# Designing an antibody Fv against a glyoxalase

The target is a glyoxalase from Alphaproteobacteria: MTQNFKPQNMPTLIPYLTVSQAEESIRFYEKAFGFKLTNPPAKNDKGQISHVEMSYLDIQIMFTPEGVWDSIHKTPNNLGIIMPISLYLYTLDVDKLYEQALAHGAISIREPADEFWGDRFCQLKDIDGYLWSFATHVNKA

The starting Fv, numbered sequentially along each chain: VH: DVQLQESGPSLVKPSQTLSLTCSVTGDSITEGEWSWIRKFPGNRLEYMGYVLGEGYTHYNPSLKSRISITRDTSKNQYYLDLNSVTTEDTATYYCANLDKNYWGQGTLVTVSA VL: DIVLTQSPATLSVTPGNSVSLSCRASQSIRRTLHWYQQKSHESPRLLIKAVSILESGIPSRFSGSGSGTDFTLSINSVETEDFGMYFCQQANPLTDTFGGGTKLEIK

Predicted structure:
Amino acid sequence: MTQNFKPQNMPTLIPYLTVSQAEESIRFYEKAFGFKLTNPPAKNDKGQISHVEMSYLDIQIMFTPEGVWDSIHKTPNNLGIIMPISLYLYTLDVDKLYEQALAHGAISIREPADEFWGDRFCQLKDIDGYLWSFATHVNKA
Amino acid sequence: DVQLQESGPSLVKPSQTLSLTCSVTGDSITEGEWSWIRKFPGNRLEYMGYVLGEGYTHYNPSLKSRISITRDTSKNQYYLDLNSVTTEDTATYYCANLDKNYWGQGTLVTVSA
Amino acid sequence: DIVLTQSPATLSVTPGNSVSLSCRASQSIRRTLHWYQQKSHESPRLLIKAVSILESGIPSRFSGSGSGTDFTLSINSVETEDFGMYFCQQANPLTDTFGGGTKLEIK
Repeated sequence: MTQNFKPQNMPTLIPYLTVSQAEESIRFYEKAFGFKLTNPPAKNDKGQISHVEMSYLDIQIMFTPEGVWDSIHKTPNNLGIIMPISLYLYTLDVDKLYEQALAHGAISIREPADEFWGDRFCQLKDIDGYLWSFATHVNKA
Repeated sequence: DVQLQESGPSLVKPSQTLSLTCSVTGDSITEGEWSWIRKFPGNRLEYMGYVLGEGYTHYNPSLKSRISITRDTSKNQYYLDLNSVTTEDTATYYCANLDKNYWGQGTLVTVSA
Repeated sequence: DIVLTQSPATLSVTPGNSVSLSCRASQSIRRTLHWYQQKSHESPRLLIKAVSILESGIPSRFSGSGSGTDFTLSINSVETEDFGMYFCQQANPLTDTFGGGTKLEIK
């Protein structure tokens, strides 16, 4: 009998974020970054959204709003910090994603540019202060 | 190319349910955010709510107890149901995907006895 | 809710003159402000996204500026096809809102 240590088709590493408002984050990650819901949001006994899963290509993120699981985990904005981790994602067209993201509330940290390591790359801050890096690998032929 | 077409009754009696269909051709509704927007007499626009291609919905709080937006991906259609209408719900109703700049032609719905 | 207040409500202009339309938000919306045109019996048409980015196919006589709470749509040398309604719209946070509109009409 073979035992699977994780659900089928789940990535082995999944960023799990604390967000300010789950409904705002669902809309933001879909409209700004192109993530999609993989399941209906889970709700607790109070009817509050308690867990969200969204995918982009072969990766997923998960998130929960502040105050649902504990009182100490907060967003980077509410902690008043510059996030020391950047989530680095490859996308088909980083220029298009960048423009879409700005139109939907992302904050530009770095505009798209070709970088010496072979990626066309930008950096964005999301509505809760998380740092994202998006890149399209470019062929310098 | 992409077309959004509203369909449904042009006249609805007070207290009834207003039901509209948006038929989408040229693109799939399985992705993105699909909205209903209405324009009242006097040119005021109101964003009513949306359904994501995945089925998740969000409604304008002013309408939350009366509104339902659903979709049928097999027909590539999404729907508006607005319950308990009054004459104040008389408006031109648009289906739209604002991110892709898709708009229907609009359909005037009059609520009168 | 975020309220968008447009002014003036009506603007009469002779073709060839330039105009500016104002949109003011009740709180900061950063750069999530978009401008639409609607002519009689037509659907709204996106002109400018994210304050100042001109939509493909829109004439360069249209421009947008502003940030935070105060935004402006400018039309240099108004043409006869420019008459109609103009709306600002914010795309954040949960529910979009529209301004009350400015009617641009021939003087």

Every structure and every effect on binding described here is a computed prediction, not a measurement.

## Step 1

Q: How would heavy Y56S with light P93K and L94F change engagement with the target?

A: Predicted engagement weakens greatly. Heavy Tyr56 packs against the target's Ile26, Leu37 and Pro41, a nonpolar patch with which the small serine keeps no steady contact. Light Lys93 trades proline's packing on target Glu24 for a salt bridge to Glu23, and Phe94 leaves both glutamates to lean on Arg27. The pose shifts, and both light positions lose their backbone hydrogen bonds to Arg27. The new salt bridge apparently cannot offset the losses.

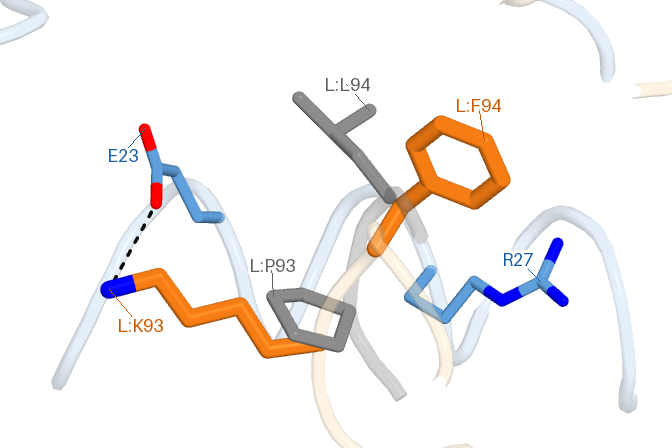
Light P93K and L94F near target Glu23 and Arg27, with the old binder laid onto the new pose, old side chains in gray, new ones in orange and target residues in blue. Here and below, any dashes link polar atoms that lie close in one sampled model; the text follows the consensus of the predictions, so the two can differ.

## Step 2

Q: Could heavy E31R, G32Y, E33D and Y56I boost binding?

A: No, predicted binding falls sharply, and no reliable pose emerges. In the baseline, heavy Glu31 forms a salt bridge with target Lys36, Glu33 pairs with Arg27 and Lys31, and the Gly32 backbone hydrogen-bonds to Glu30. Arginine may repel Lys36, aspartate has less reach, and tyrosine may crowd the loop. Isoleucine also replaces the broad ring of heavy Tyr56. Any of these could contribute.

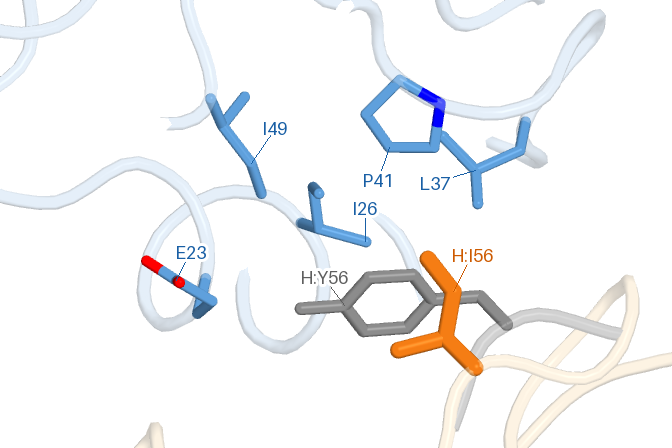
Heavy Y56I with target Glu23, Ile26, Leu37, Pro41 and Ile49.

## Step 3

Q: What do heavy G32H and Y50W with light N92L and L94K do to affinity?

A: Predicted affinity decreases. Heavy His32 only grazes target Glu30, losing glycine's backbone bond, while Trp50 packs on Arg27 as tyrosine did. Light Leu92, like asparagine, makes little contact. Light Lys94 still packs on target Glu24 but gives up Glu23 and the backbone bond to Arg27. The lost hydrogen bonds may outweigh the packing gained elsewhere.

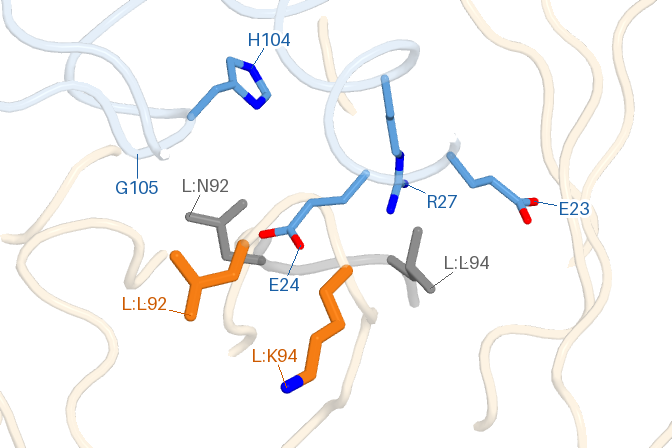
Light L94K and N92L with target Glu23, Glu24, Arg27, His104 and Gly105.

## Step 4

Q: Is light T95V an upgrade over the baseline?

A: Yes, it is a predicted upgrade and becomes the baseline. Valine swaps threonine's hydroxyl for a methyl group, and both only brush target Arg27. The new contacts lie elsewhere: the light Asn92 backbone hydrogen-bonds to Arg27, and heavy His58 packs on target Glu23. The benefit may be indirect, through how light CDR3 settles.

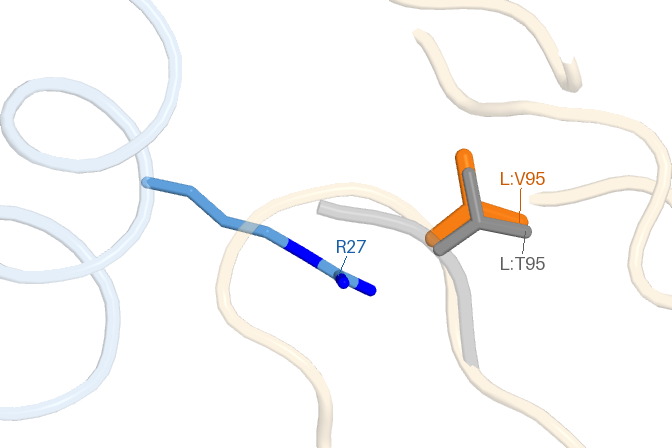
Light T95V beside target Arg27.

## Step 5

Q: How would light R30Y change engagement?

A: Predicted engagement is essentially unchanged, so the baseline stays. Arginine and tyrosine in this CDR1 position both pack on target Ile107. That suggests the contact needs some nonpolar surface more than a positive charge.

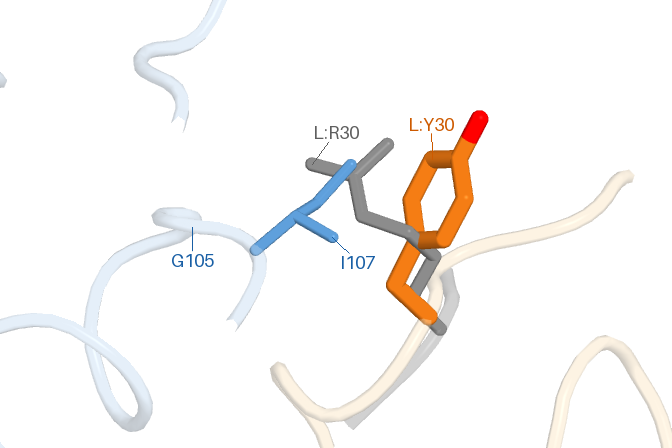
Light R30Y with target Gly105 and Ile107.

## Step 6

Q: Could light A50L, N92W and P93T boost binding?

A: No, binding is predicted to drop steeply, with no trustworthy pose. In the baseline, light Ala50 packs on target Ala103, Asn92 bonds to Arg27 through its backbone, and Pro93 rests on Glu24. Leucine and tryptophan may be too bulky here, and losing proline may loosen CDR3, but their effects cannot be separated.

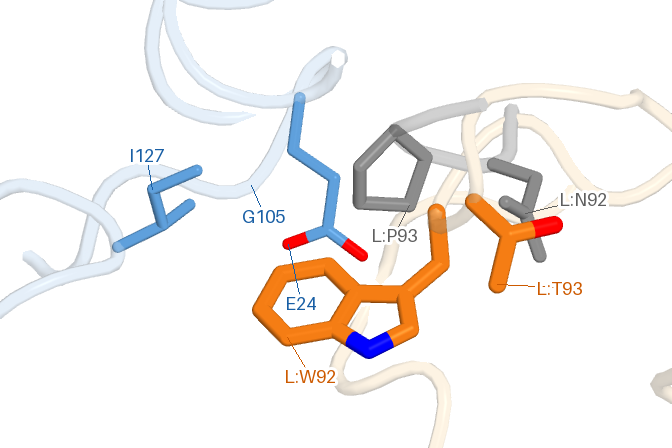
Light P93T and N92W with target Glu24, Gly105 and Ile127, the variant laid onto the earlier design's pose.

## Step 7

Q: What do heavy G53S with light R30K and A91S do to affinity?

A: Predicted affinity increases, and all three mutations join the baseline. Heavy Gly53 has no steady contact, whereas Ser53 hydrogen-bonds to target Glu30 and the Leu37 backbone and packs on Lys36. Neighboring heavy Glu54 gives up Lys36 and its own Leu37 bond, and now packs on Thr38 and Asn39.

Light Lys30 keeps the packing on target Ile107 and adds a bond to the Gly105 backbone. Light Ser91 bonds to His104 and the Ala103 backbone, which alanine only skims. Small hydroxyl side chains plausibly reach these polar groups without crowding, though the credit belongs to the set.

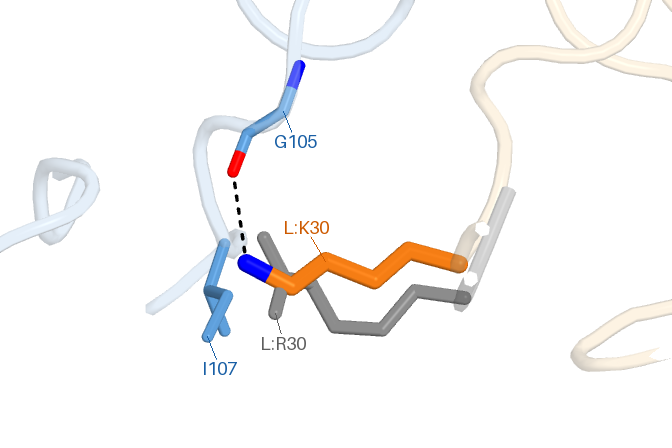
Light R30K with target Gly105 and Ile107.

## Step 8

Q: Is heavy E54Q an upgrade?

A: No, it is a predicted sideways move and is not kept. Glutamine packs along target Leu37, Thr38 and Asn39 just as glutamate does, so charge seems to matter little here. Light Asn92 regains its backbone bond to target Arg27, without evident benefit.

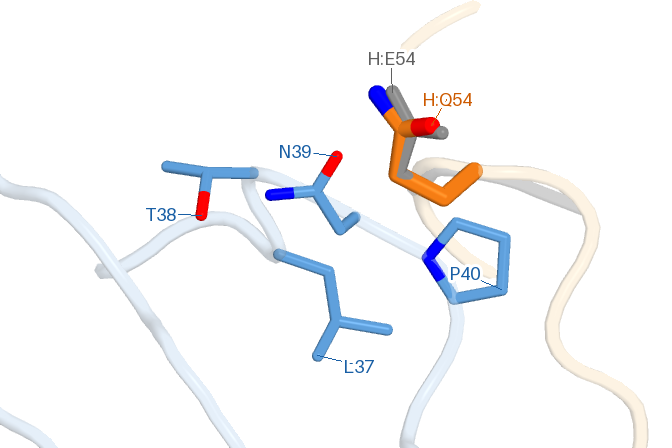
Heavy E54Q with target Leu37, Thr38, Asn39 and Pro40.

## Step 9

Q: How would heavy G32L, S53R, Y56Q and D99Y change engagement?

A: Modelled engagement is far weaker, and no pose is convincing. In the baseline, heavy Gly32 and Ser53 bond to target Glu30, and Tyr56 covers the nonpolar patch. Heavy Asp99, in CDR3, forms a salt bridge with target Lys31 and a hydrogen bond with His104. Enlarging the small residues while removing the Tyr56 ring and the Asp99 charge probably disturbs several anchors together.

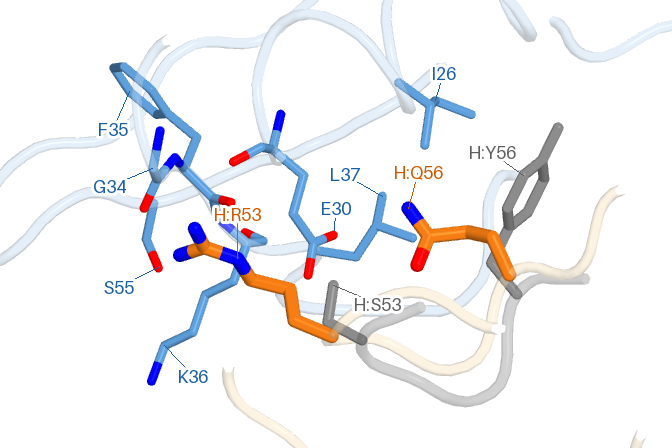
Heavy S53R and Y56Q near target Ile26, Glu30, Lys36 and Leu37, the variant laid onto the earlier design's pose.

## Step 10

Q: Could heavy S53Q and E54Y with light I29V and S91A boost binding?

A: No, predicted binding stays level, and the baseline stands. Heavy Gln53 and light Ala91 lose the serines' hydrogen bonds, and light position 29 has no steady contact either way. Heavy Tyr54, however, extends its packing to target Pro40 and bonds to the Thr38 backbone. Gains may balance losses, and neither serine appears indispensable.

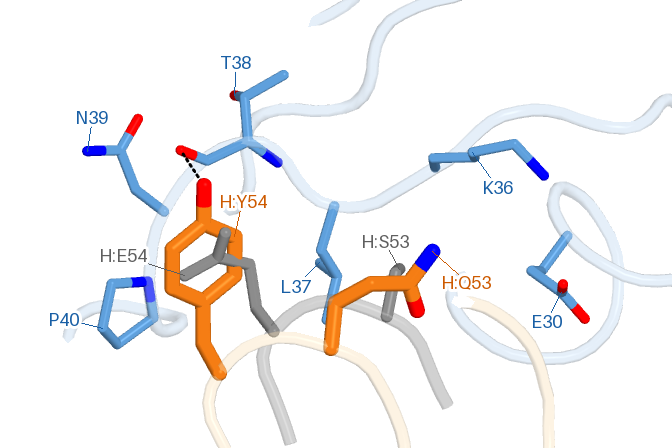
Heavy E54Y and S53Q with target Glu30 and the stretch from Lys36 to Pro40.

## Step 11

Q: What do heavy E33P and L52K with light D96Q do to affinity?

A: Predicted affinity falls greatly, and the pose becomes uncertain. In the baseline, heavy Glu33 and light Asp96 both form salt bridges with target Arg27, and Glu33 also pairs with Lys31. Heavy Leu52 packs on target Glu30. Removing both acids and adding a lysine likely spoils the charge match, and proline may also distort heavy CDR1.

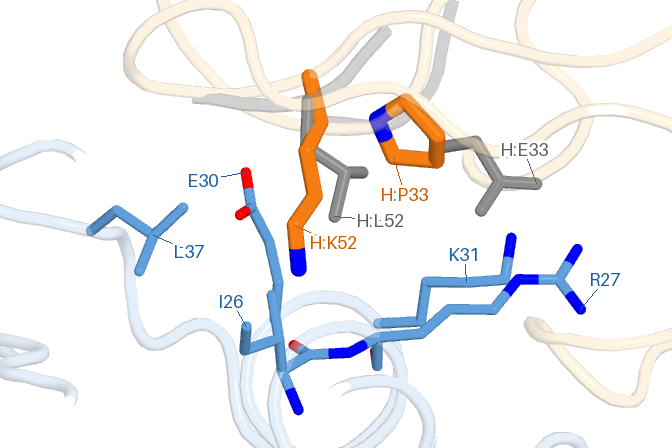
Heavy E33P and L52K near target Arg27, Glu30 and Lys31, the variant laid onto the earlier design's pose.

## Step 12

Q: Are heavy E31Q, G32L and Y56L with light L94F an upgrade?

A: No, they are a large predicted downgrade, without a dependable pose. Neutral heavy Gln31 cannot keep the salt bridge to target Lys36, and light Phe94 replaces a leucine that fits against Glu23 and Glu24. Every variant so far that replaces heavy Gly32, heavy Tyr56 or light Leu94 fares worse. That suggests they matter, although none is changed alone.

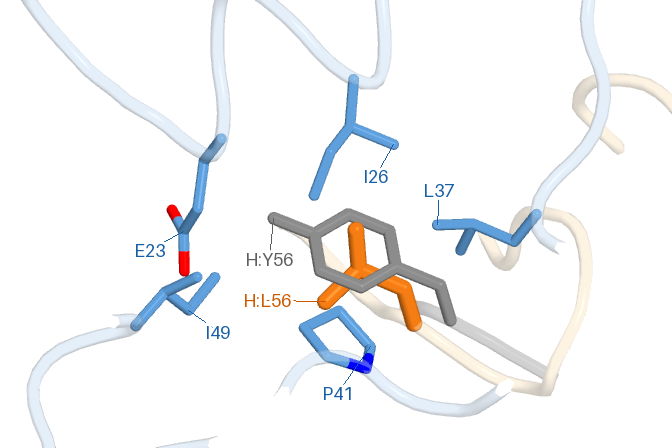
Heavy Y56L with target Glu23, Ile26, Leu37, Pro41 and Ile49.

## Step 13

Q: How would light I53E change engagement?

A: Predicted engagement weakens. Light Ile53, in CDR2, packs on target Glu99. Glutamate keeps that packing but brings its own negative charge close, so repulsion is the likely cause.

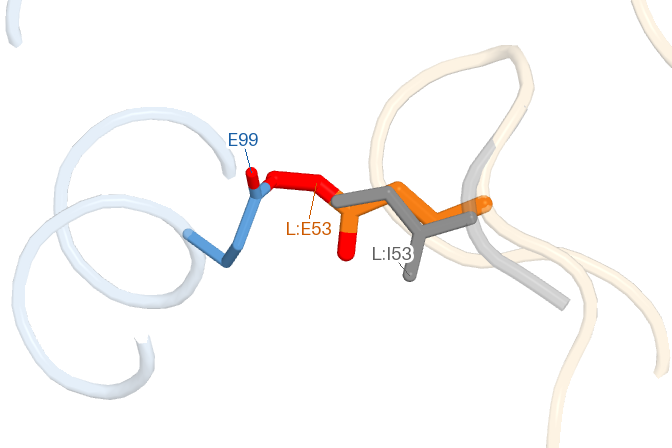
Light I53E beside target Glu99.

## Step 14

Q: Could heavy E31D and E54Q with light E55I and N92G boost binding?

A: Yes, predicted binding improves, and all four are kept. Heavy Asp31 preserves the salt bridge to target Lys36, while Gln54 keeps its packing and adds a bond to the Thr38 backbone. Light Gly92 bonds through its backbone to target Arg27, a contact asparagine makes only in some designs. Light position 55 has no steady contact before or after. Since E54Q alone is neutral in step 8, the gain probably depends on the other mutations or on the combination.

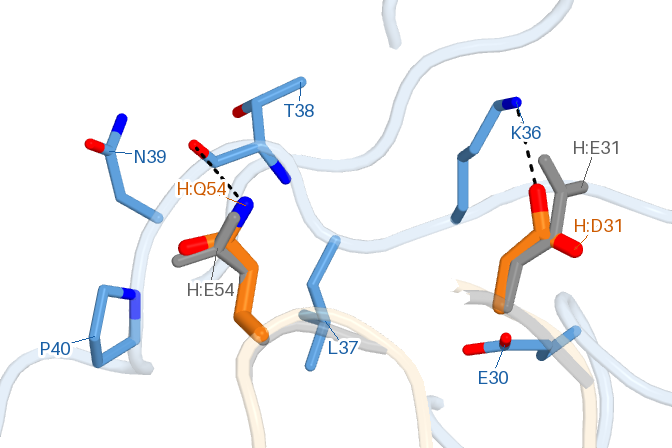
Heavy E54Q and E31D with target Glu30 and the stretch from Lys36 to Pro40.

## The final design

The best design combines heavy E31D, G53S and E54Q with light R30K, E55I, A91S, N92G and T95V. Its interface is confidently modelled, and it is predicted to bind far better than the start.

Final sequences: VH: DVQLQESGPSLVKPSQTLSLTCSVTGDSITDGEWSWIRKFPGNRLEYMGYVLSQGYTHYNPSLKSRISITRDTSKNQYYLDLNSVTTEDTATYYCANLDKNYWGQGTLVTVSA VL: DIVLTQSPATLSVTPGNSVSLSCRASQSIKRTLHWYQQKSHESPRLLIKAVSILISGIPSRFSGSGSGTDFTLSINSVETEDFGMYFCQQSGPLVDTFGGGTKLEIK

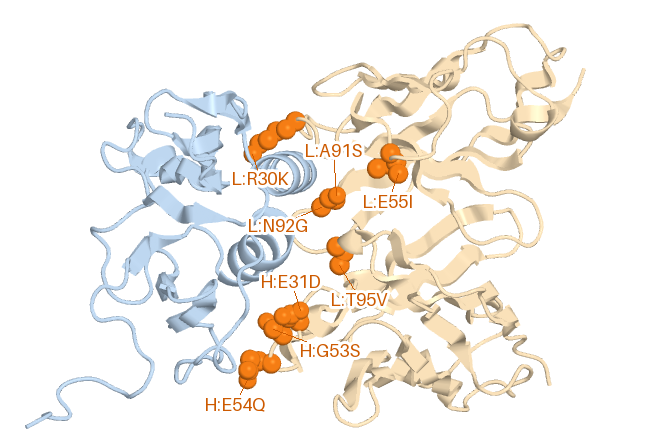
The whole final complex, with the target in pale blue, the binder in pale orange and side chains that differ from the start as orange spheres.

## What this target wants

The predictions favor acids facing the target's basic residues: heavy Glu33 and light Asp96 at Arg27, heavy Glu33 and Asp99 at Lys31, and either acid at heavy position 31 for Lys36. They also favor nonpolar packing, with heavy Tyr56 over Ile26, Leu37 and Pro41, and light Pro93 and Leu94 against the Glu23 and Glu24 stretch.

Small residues appear to suit the close approaches: heavy Gly32 and Ser53 at target Glu30, light Ala50 and Ser91 at Ala103, and light Gly92 at Arg27. Valine is preferred to threonine at light position 95. Light position 30 and heavy position 54 accept varied side chains that preserve their packing.

The clearest thing to avoid is an acid at light position 53, beside target Glu99. On the less direct evidence of combined mutations, the predictions also disfavor removing the paired acids, replacing heavy Tyr56 or light Leu94, and adding bulk at heavy position 32.